# Minibinder design against a PepSY domain-containing protein

The target is a PepSY domain-containing protein from Alphaproteobacteria.

Target sequence: MRTLFAAAVVAALTLTAAPQAFASGVTLTPETEAAIRTKLTAEGYDVSKIKTEDGLYEAYVRTKDGKKQELFLDQTLTVVRTKTQN

Starting binder: SPRARAVLEALGRAREALARDPADVLREMREREARRGEPERAETFARNLPNIVRSFPIVGRRLQRRPGEVSPAILDAHAEAAEILGVPVRAQ

A model of the two together, with the target as the first chain:
Amino acid sequence: MRTLFAAAVVAALTLTAAPQAFASGVTLTPETEAAIRTKLTAEGYDVSKIKTEDGLYEAYVRTKDGKKQELFLDQTLTVVRTKTQN
Amino acid sequence: SPRARAVLEALGRAREALARDPADVLREMREREARRGEPERAETFARNLPNIVRSFPIVGRRLQRRPGEVSPAILDAHAEAAEILGVPVRAQ
Repeated sequence: MRTLFAAAVVAALTLTAAPQAFASGVTLTPETEAAIRTKLTAEGYDVSKIKTEDGLYEAYVRTKDGKKQELFLDQTLTVVRTKTQN
Repeated sequence: SPRARAVLEALGRAREALARDPADVLREMREREARRGEPERAETFARNLPNIVRSFPIVGRRLQRRPGEVSPAILDAHAEAAEILGVPVRAQ
């Protein structure tokens, strides 16, 4: 019994990491992380960190003016919310 | 699709250009961006180049094996990256 379910869980994630590795709405993979970093860098942002939050991608960036921001992107990689930090 | 193939080929040419002479590629990129009034974008791109270039084989392999599974946003991001490095992406 347990082995069947353990295998399925491992396959989906092990990361298992956990359901948080599969934030509701988006999944952060090496491909997606690379694409987000490439897109934002091409737009002039200096990207330090990418994670998932609240079903969106969350990118920690600096603008060319030096402002720190958090950009929230949906699964189409469109910025849908911006939050400025000090 | 023709765009996916064009992007795959552009990523390959960008990797080859960087392997041959990365300093020359970056110098030309900086000159182009400065003429466009974007010298700070060039420096940001250059600083992040190792991570950007690491993406090229990841996306390229997916484009070769399952091109329909690479989203338009990913294609566009990589097309733009190749063009910033001086490699035109033409789908026609």

All structures and outcomes here are computed, and none has been checked by experiment.

## Trial 1: E40G and A81M

Binder Glu40, in helix 3, rests against target Lys64, while binder Ala81, in helix 4, grazes target Thr38. The double mutant is predicted to bind more weakly than its parent, the starting design, and is dropped. It has no reliable pose. Glycine may loosen the helix, or methionine may crowd the target.

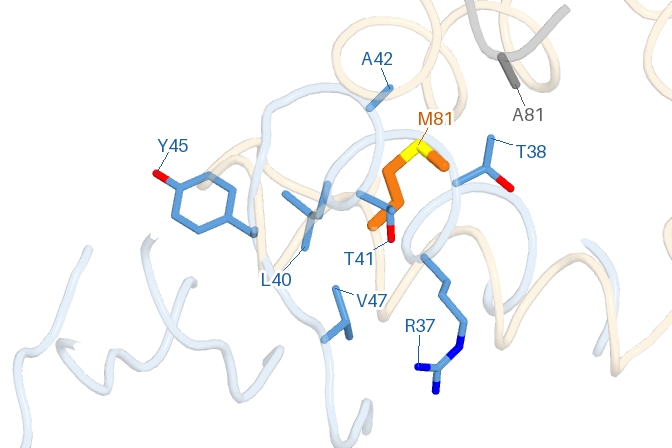
A81M overlaid on the parent's pose near target Thr38, Thr41 and Ala42, with the old side chain gray, the new one orange and target residues blue. Throughout, dashed lines are the polar contacts of just the one model drawn; only those that persist from model to model count as bonds in the text.

## Trial 2: R41L and N48L

In binder helix 3, Arg41 hydrogen-bonds to the backbone of target Ala42, and Asn48 lies against target Thr41 and hydrogen-bonds to target Asp46. These mutations are predicted to be harmful, so the parent stays. The model cannot place the variant with confidence. Leucine's side chain can make neither hydrogen bond, though either loss could be responsible.

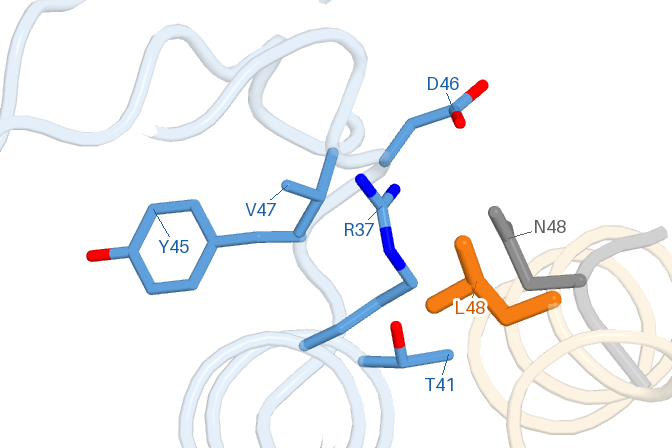
N48L overlaid on the parent's pose near target Thr41 and Asp46.

## Trial 3: F45Y

Binder Phe45, in helix 3, covers target Thr41 and Ala42. Tyrosine is predicted to be harmless but no improvement, and is not kept. It retains these contacts, while binder Arg41 loses its hydrogen bond to target Ala42. The shared aromatic ring probably does the work.

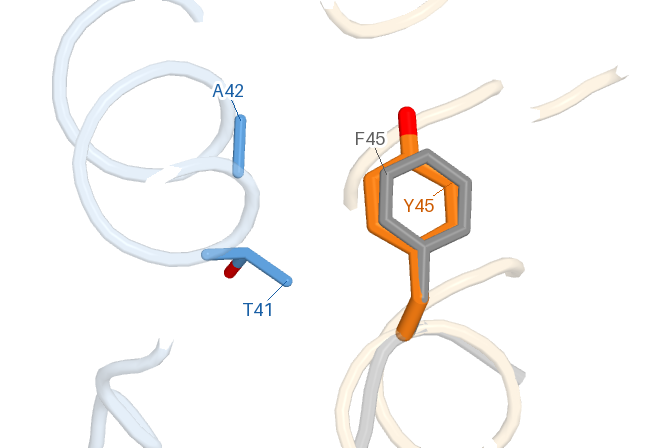
F45Y beside target Thr41 and Ala42, with the old binder overlaid on the new pose.

## Trial 4: N51D and A82L

Binder Asn51, in helix 3, leans on target Arg37; binder Ala82, in helix 4, has no lasting target contact. The variant is predicted to bind more tightly and becomes the parent.

Asp51 only brushes the arginine, Leu82 makes no stable target contact, and binder Ile58 gains a contact with target Pro30. Aspartate may suit the nearby positive charge, or leucine may steady the binder's fold, but their effects cannot be separated.

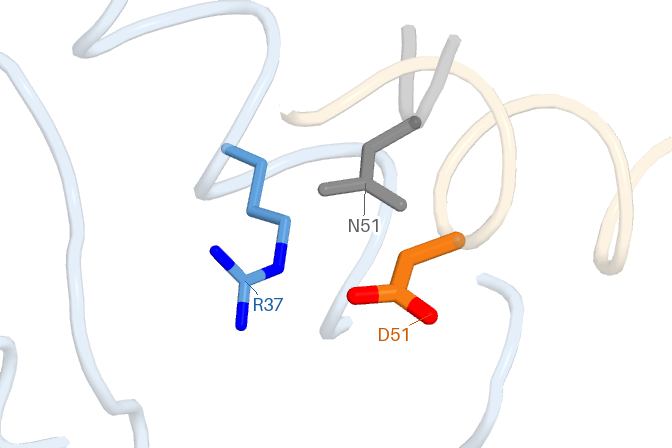
N51D beside target Arg37.

## Trial 5: R41Y and N48E

In this parent, binder Arg41 sits against target Ala42, and binder Asn48 lightly touches target Thr41, Asp46 and Val47. Much weaker binding is predicted, and the pair is discarded. No dependable pose emerges. Glutamate may be repelled by target Asp46, and tyrosine may fit poorly where flexible arginine lay.

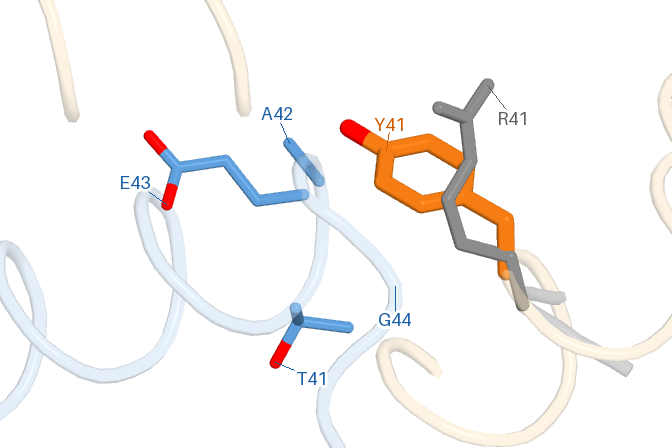
R41Y overlaid on the parent's pose near target Ala42, Glu43 and Gly44.

## Trial 6: A81Q

Binder Ala81 makes only glancing contact with target Thr38. Glutamine is predicted to be harmful, leaving the parent unchanged. The pose is uncertain, as with the earlier methionine variant, which suggests too little room for a long side chain.

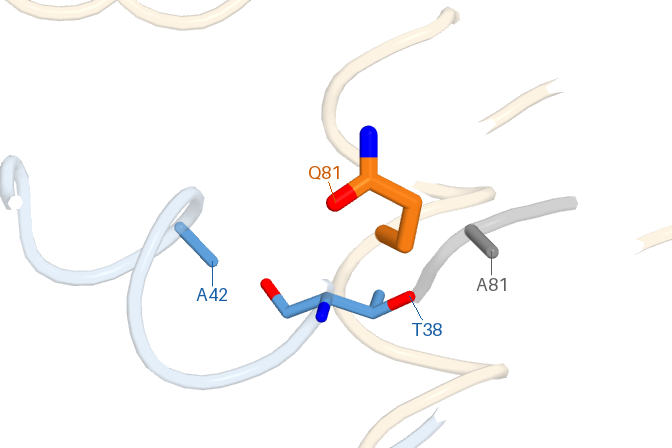
A81Q near target Thr38 and Ala42.

## Trial 7: A77N

Binder Ala77, in helix 4, nestles against target Ala35. The mutant is predicted to bind far more weakly and is set aside. Its placement on the target is unreliable. Asparagine is larger, polar and less favorable in helices, all plausible drawbacks where a methyl group meets the target.

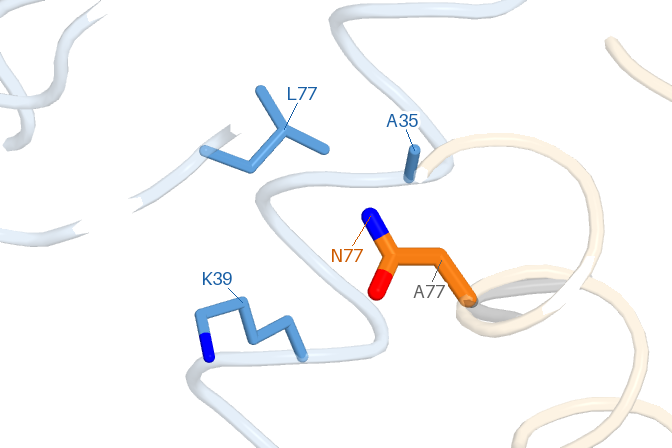
A77N overlaid on the parent's pose near target Ala35, Lys39 and Leu77.

## Trial 8: H78F

Binder His78, also in helix 4, contacts target Ala35. With phenylalanine, the design is predicted to bind much more tightly, and it becomes the new parent.

Phe78 spreads across target Ala34, Ala35 and Thr38. These small helical residues offer methyl groups and no charged partner for histidine. A nonpolar ring probably covers them better, without the cost of stripping water from polar nitrogens.

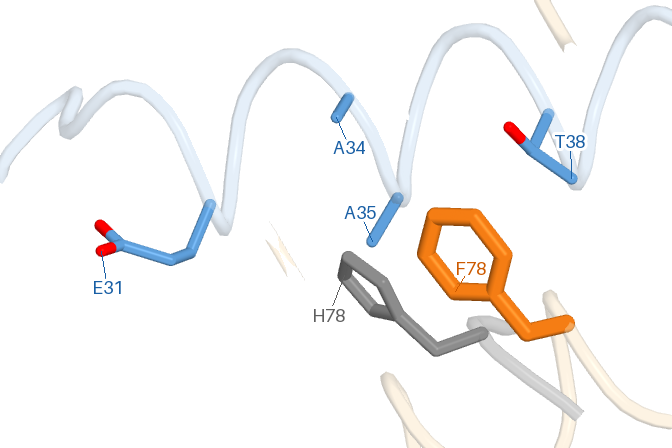
H78F beside target Glu31, Ala34, Ala35 and Thr38.

## Trial 9: A77G

Binder Ala77 now fits against both Ala35 and Lys39 of the target. Glycine is predicted to be very harmful and is not adopted.

Gly77 merely skims target Lys39 and Ala42. Other contacts shift: binder Glu38 gains a salt bridge to target Lys64, for example, while binder Ile58 and Ala73 lose target Pro30 and Thr76, respectively. Taken with the asparagine result, this suggests that alanine supplies both the right size and helix stability.

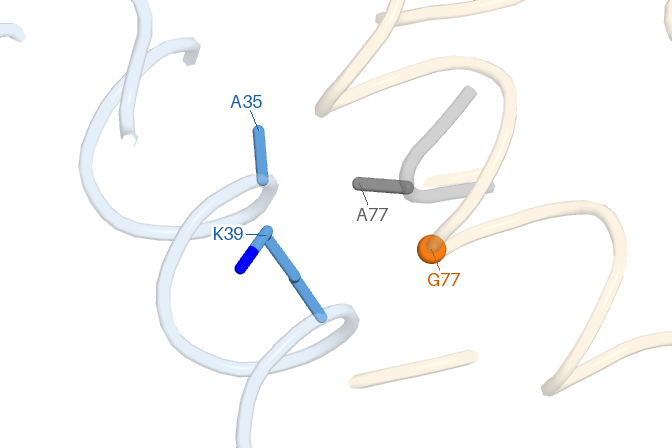
A77G beside target Ala35 and Lys39.

## Trial 10: I52A

Binder Ile52, in helix 3, presses against target Thr41. Shortening it gives a design predicted to bind far more weakly, so isoleucine stays. Ala52 makes no persistent target contact, and the missing hydrophobic bulk likely leaves a gap.

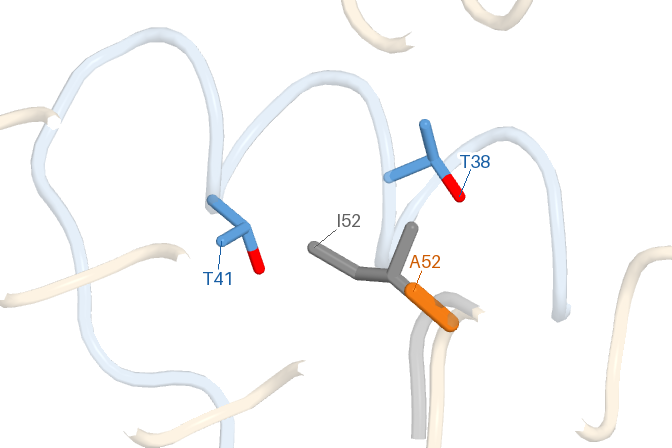
I52A near target Thr38 and Thr41.

## Trial 11: A81V

Binder Ala81 lies just within reach of target Thr38 and Ala42. Valine is predicted to be strongly harmful, and the parent is retained.

Val81 does pack against target Thr38, and binder Thr44 picks up target Asp46, so added contact need not help. The branched side chain may wedge the helices apart or strain its own helix.

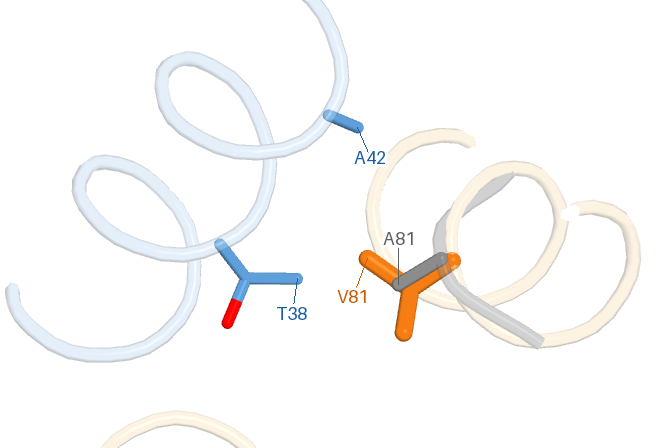
A81V beside target Thr38 and Ala42.

## Trial 12: E28R

Binder Glu28, in helix 2, has no regular contact with the target. The charge reversal is predicted to be helpful and is carried forward.

Arg28 makes no lasting contact either, and binder Ser55 loses its packing against target Ala34. The contacts do not explain the gain; overall charge or interactions within the binder may contribute.

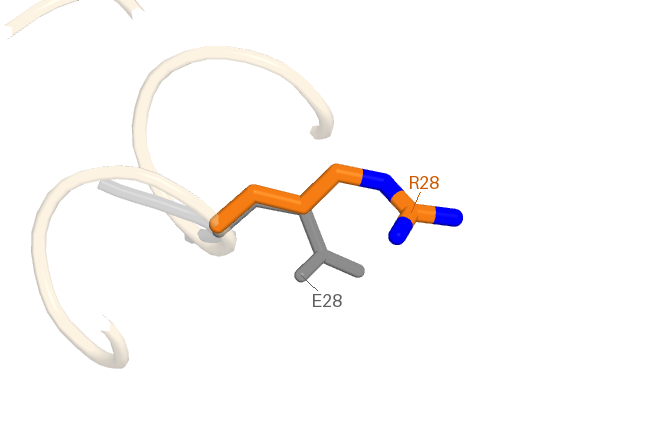
E28R, with no target residue close enough to be drawn.

## Trial 13: S55D and A81Q

Binder Ser55, in helix 3, brushes target Ala34 and Thr38, and binder Ala81 grazes the same threonine. Predicted binding is much weaker, and neither mutation is kept. The model finds no convincing pose. Aspartate may be costly to bury here, but glutamine was already unfavorable alone on an earlier parent.

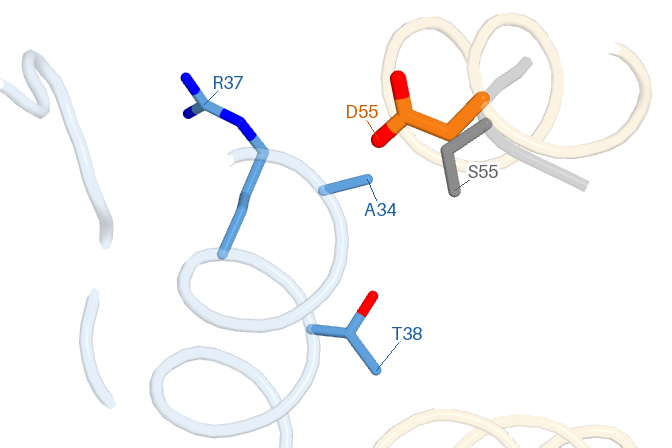
S55D near target Ala34, Arg37 and Thr38.

## Trial 14: A14N and E80T

Binder Ala14, in helix 1, makes no consistent target contact. Binder Glu80, in helix 4, rests on target Ala42, close to the like charge of target Glu43. Together the mutations are predicted to be very harmful and are dropped.

Asn14 has no stable target contact, and Thr80 scarcely reaches target Ala42. Lost packing may outweigh any relief from repulsion, although both new residues could also weaken their helices.

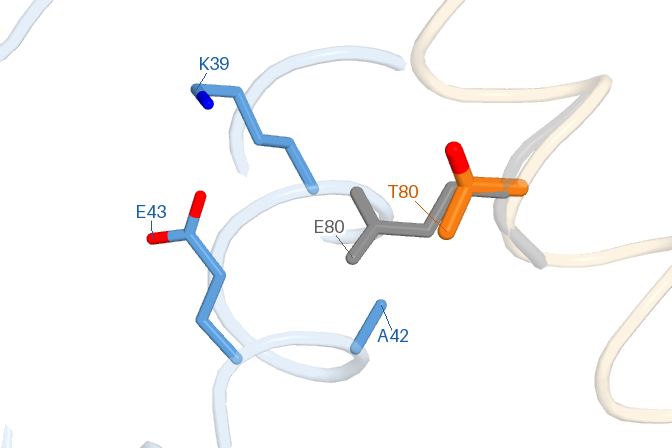
E80T near target Lys39, Ala42 and Glu43.

## Trial 15: A81Q and I84V

In binder helix 4, Ala81 lightly touches target Thr38 and Ile84 lies against target Ala42. This variant is predicted to bind far more weakly, so the parent stands. There is no trustworthy pose. Valine could reduce the coverage of target Ala42, but the glutamine obscures its effect.

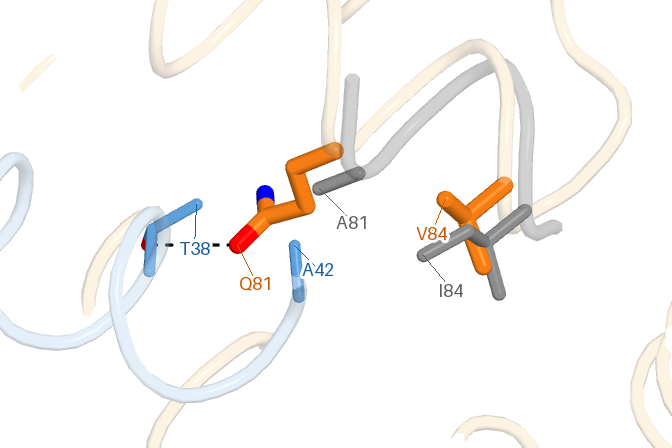
A81Q and I84V near target Thr38 and Ala42.

## Trial 16: R36A and A81Q

Binder Arg36, in helix 2, has no sustained target contact, while binder Ala81 skims target Thr38. The combination is predicted to be strongly harmful and is discarded. Its pose is uncertain, and crowding by glutamine is a likelier cause than the loss of the arginine.

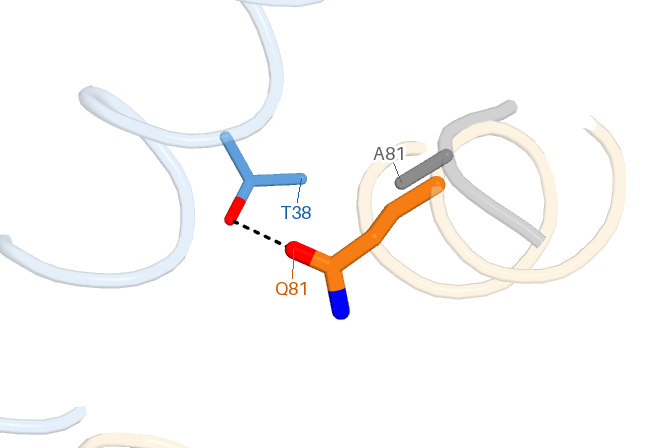
A81Q near target Thr38.

## Trial 17: A81Q

Binder Ala81, at the edge of contact with target Thr38, is now mutated alone in the parent carrying Phe78 and Arg28. The result is predicted to bind much more weakly and is not kept. Again no reliable pose forms. Glutamine is thus enough to account for the losses in trials 13, 15 and 16, leaving its partner mutations unjudged.

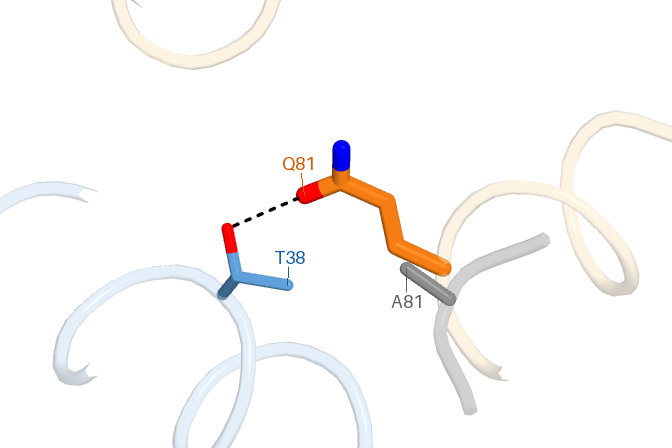
A81Q beside target Thr38.

## The final design

The best design comes from trial 12 and carries E28R, N51D, H78F and A82L. It has a confidently modelled interface and is predicted to bind much more tightly than the starting design.

Final binder: SPRARAVLEALGRAREALARDPADVLRRMREREARRGEPERAETFARNLPDIVRSFPIVGRRLQRRPGEVSPAILDAFAEALEILGVPVRAQ

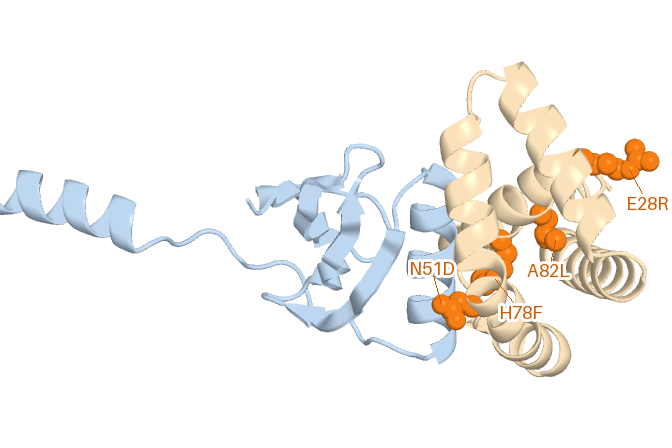
The final complex, with the target pale blue, the binder pale orange and side chains that differ from the start as orange spheres.

## What this target wants from a binder

The predictions favor nonpolar coverage of the target helix face formed by Ala34, Ala35, Thr38, Thr41 and Ala42. On the binder, that means phenylalanine at 78, a bulky hydrophobe such as isoleucine at 52, and either phenylalanine or tyrosine at 45. Binder Ile58, Ala73, Ile74 and Ile84 extend the packing, though none is varied alone.

Polar contacts border this patch: binder Glu40, Arg47 and Arg62 form modelled salt bridges with target Lys64, Asp46 and Glu31, respectively, and binder Asn48 hydrogen-bonds to target Asp46. Their individual value is unknown. The predictions also favor binder Arg28, and Asp51 with Leu82, for reasons the contacts leave unclear.

Binder positions 77 and 81 do best as alanine. The predictions argue against glycine or asparagine at 77, larger side chains at 81, shortening Ile52, and replacing Arg41 and Asn48 together.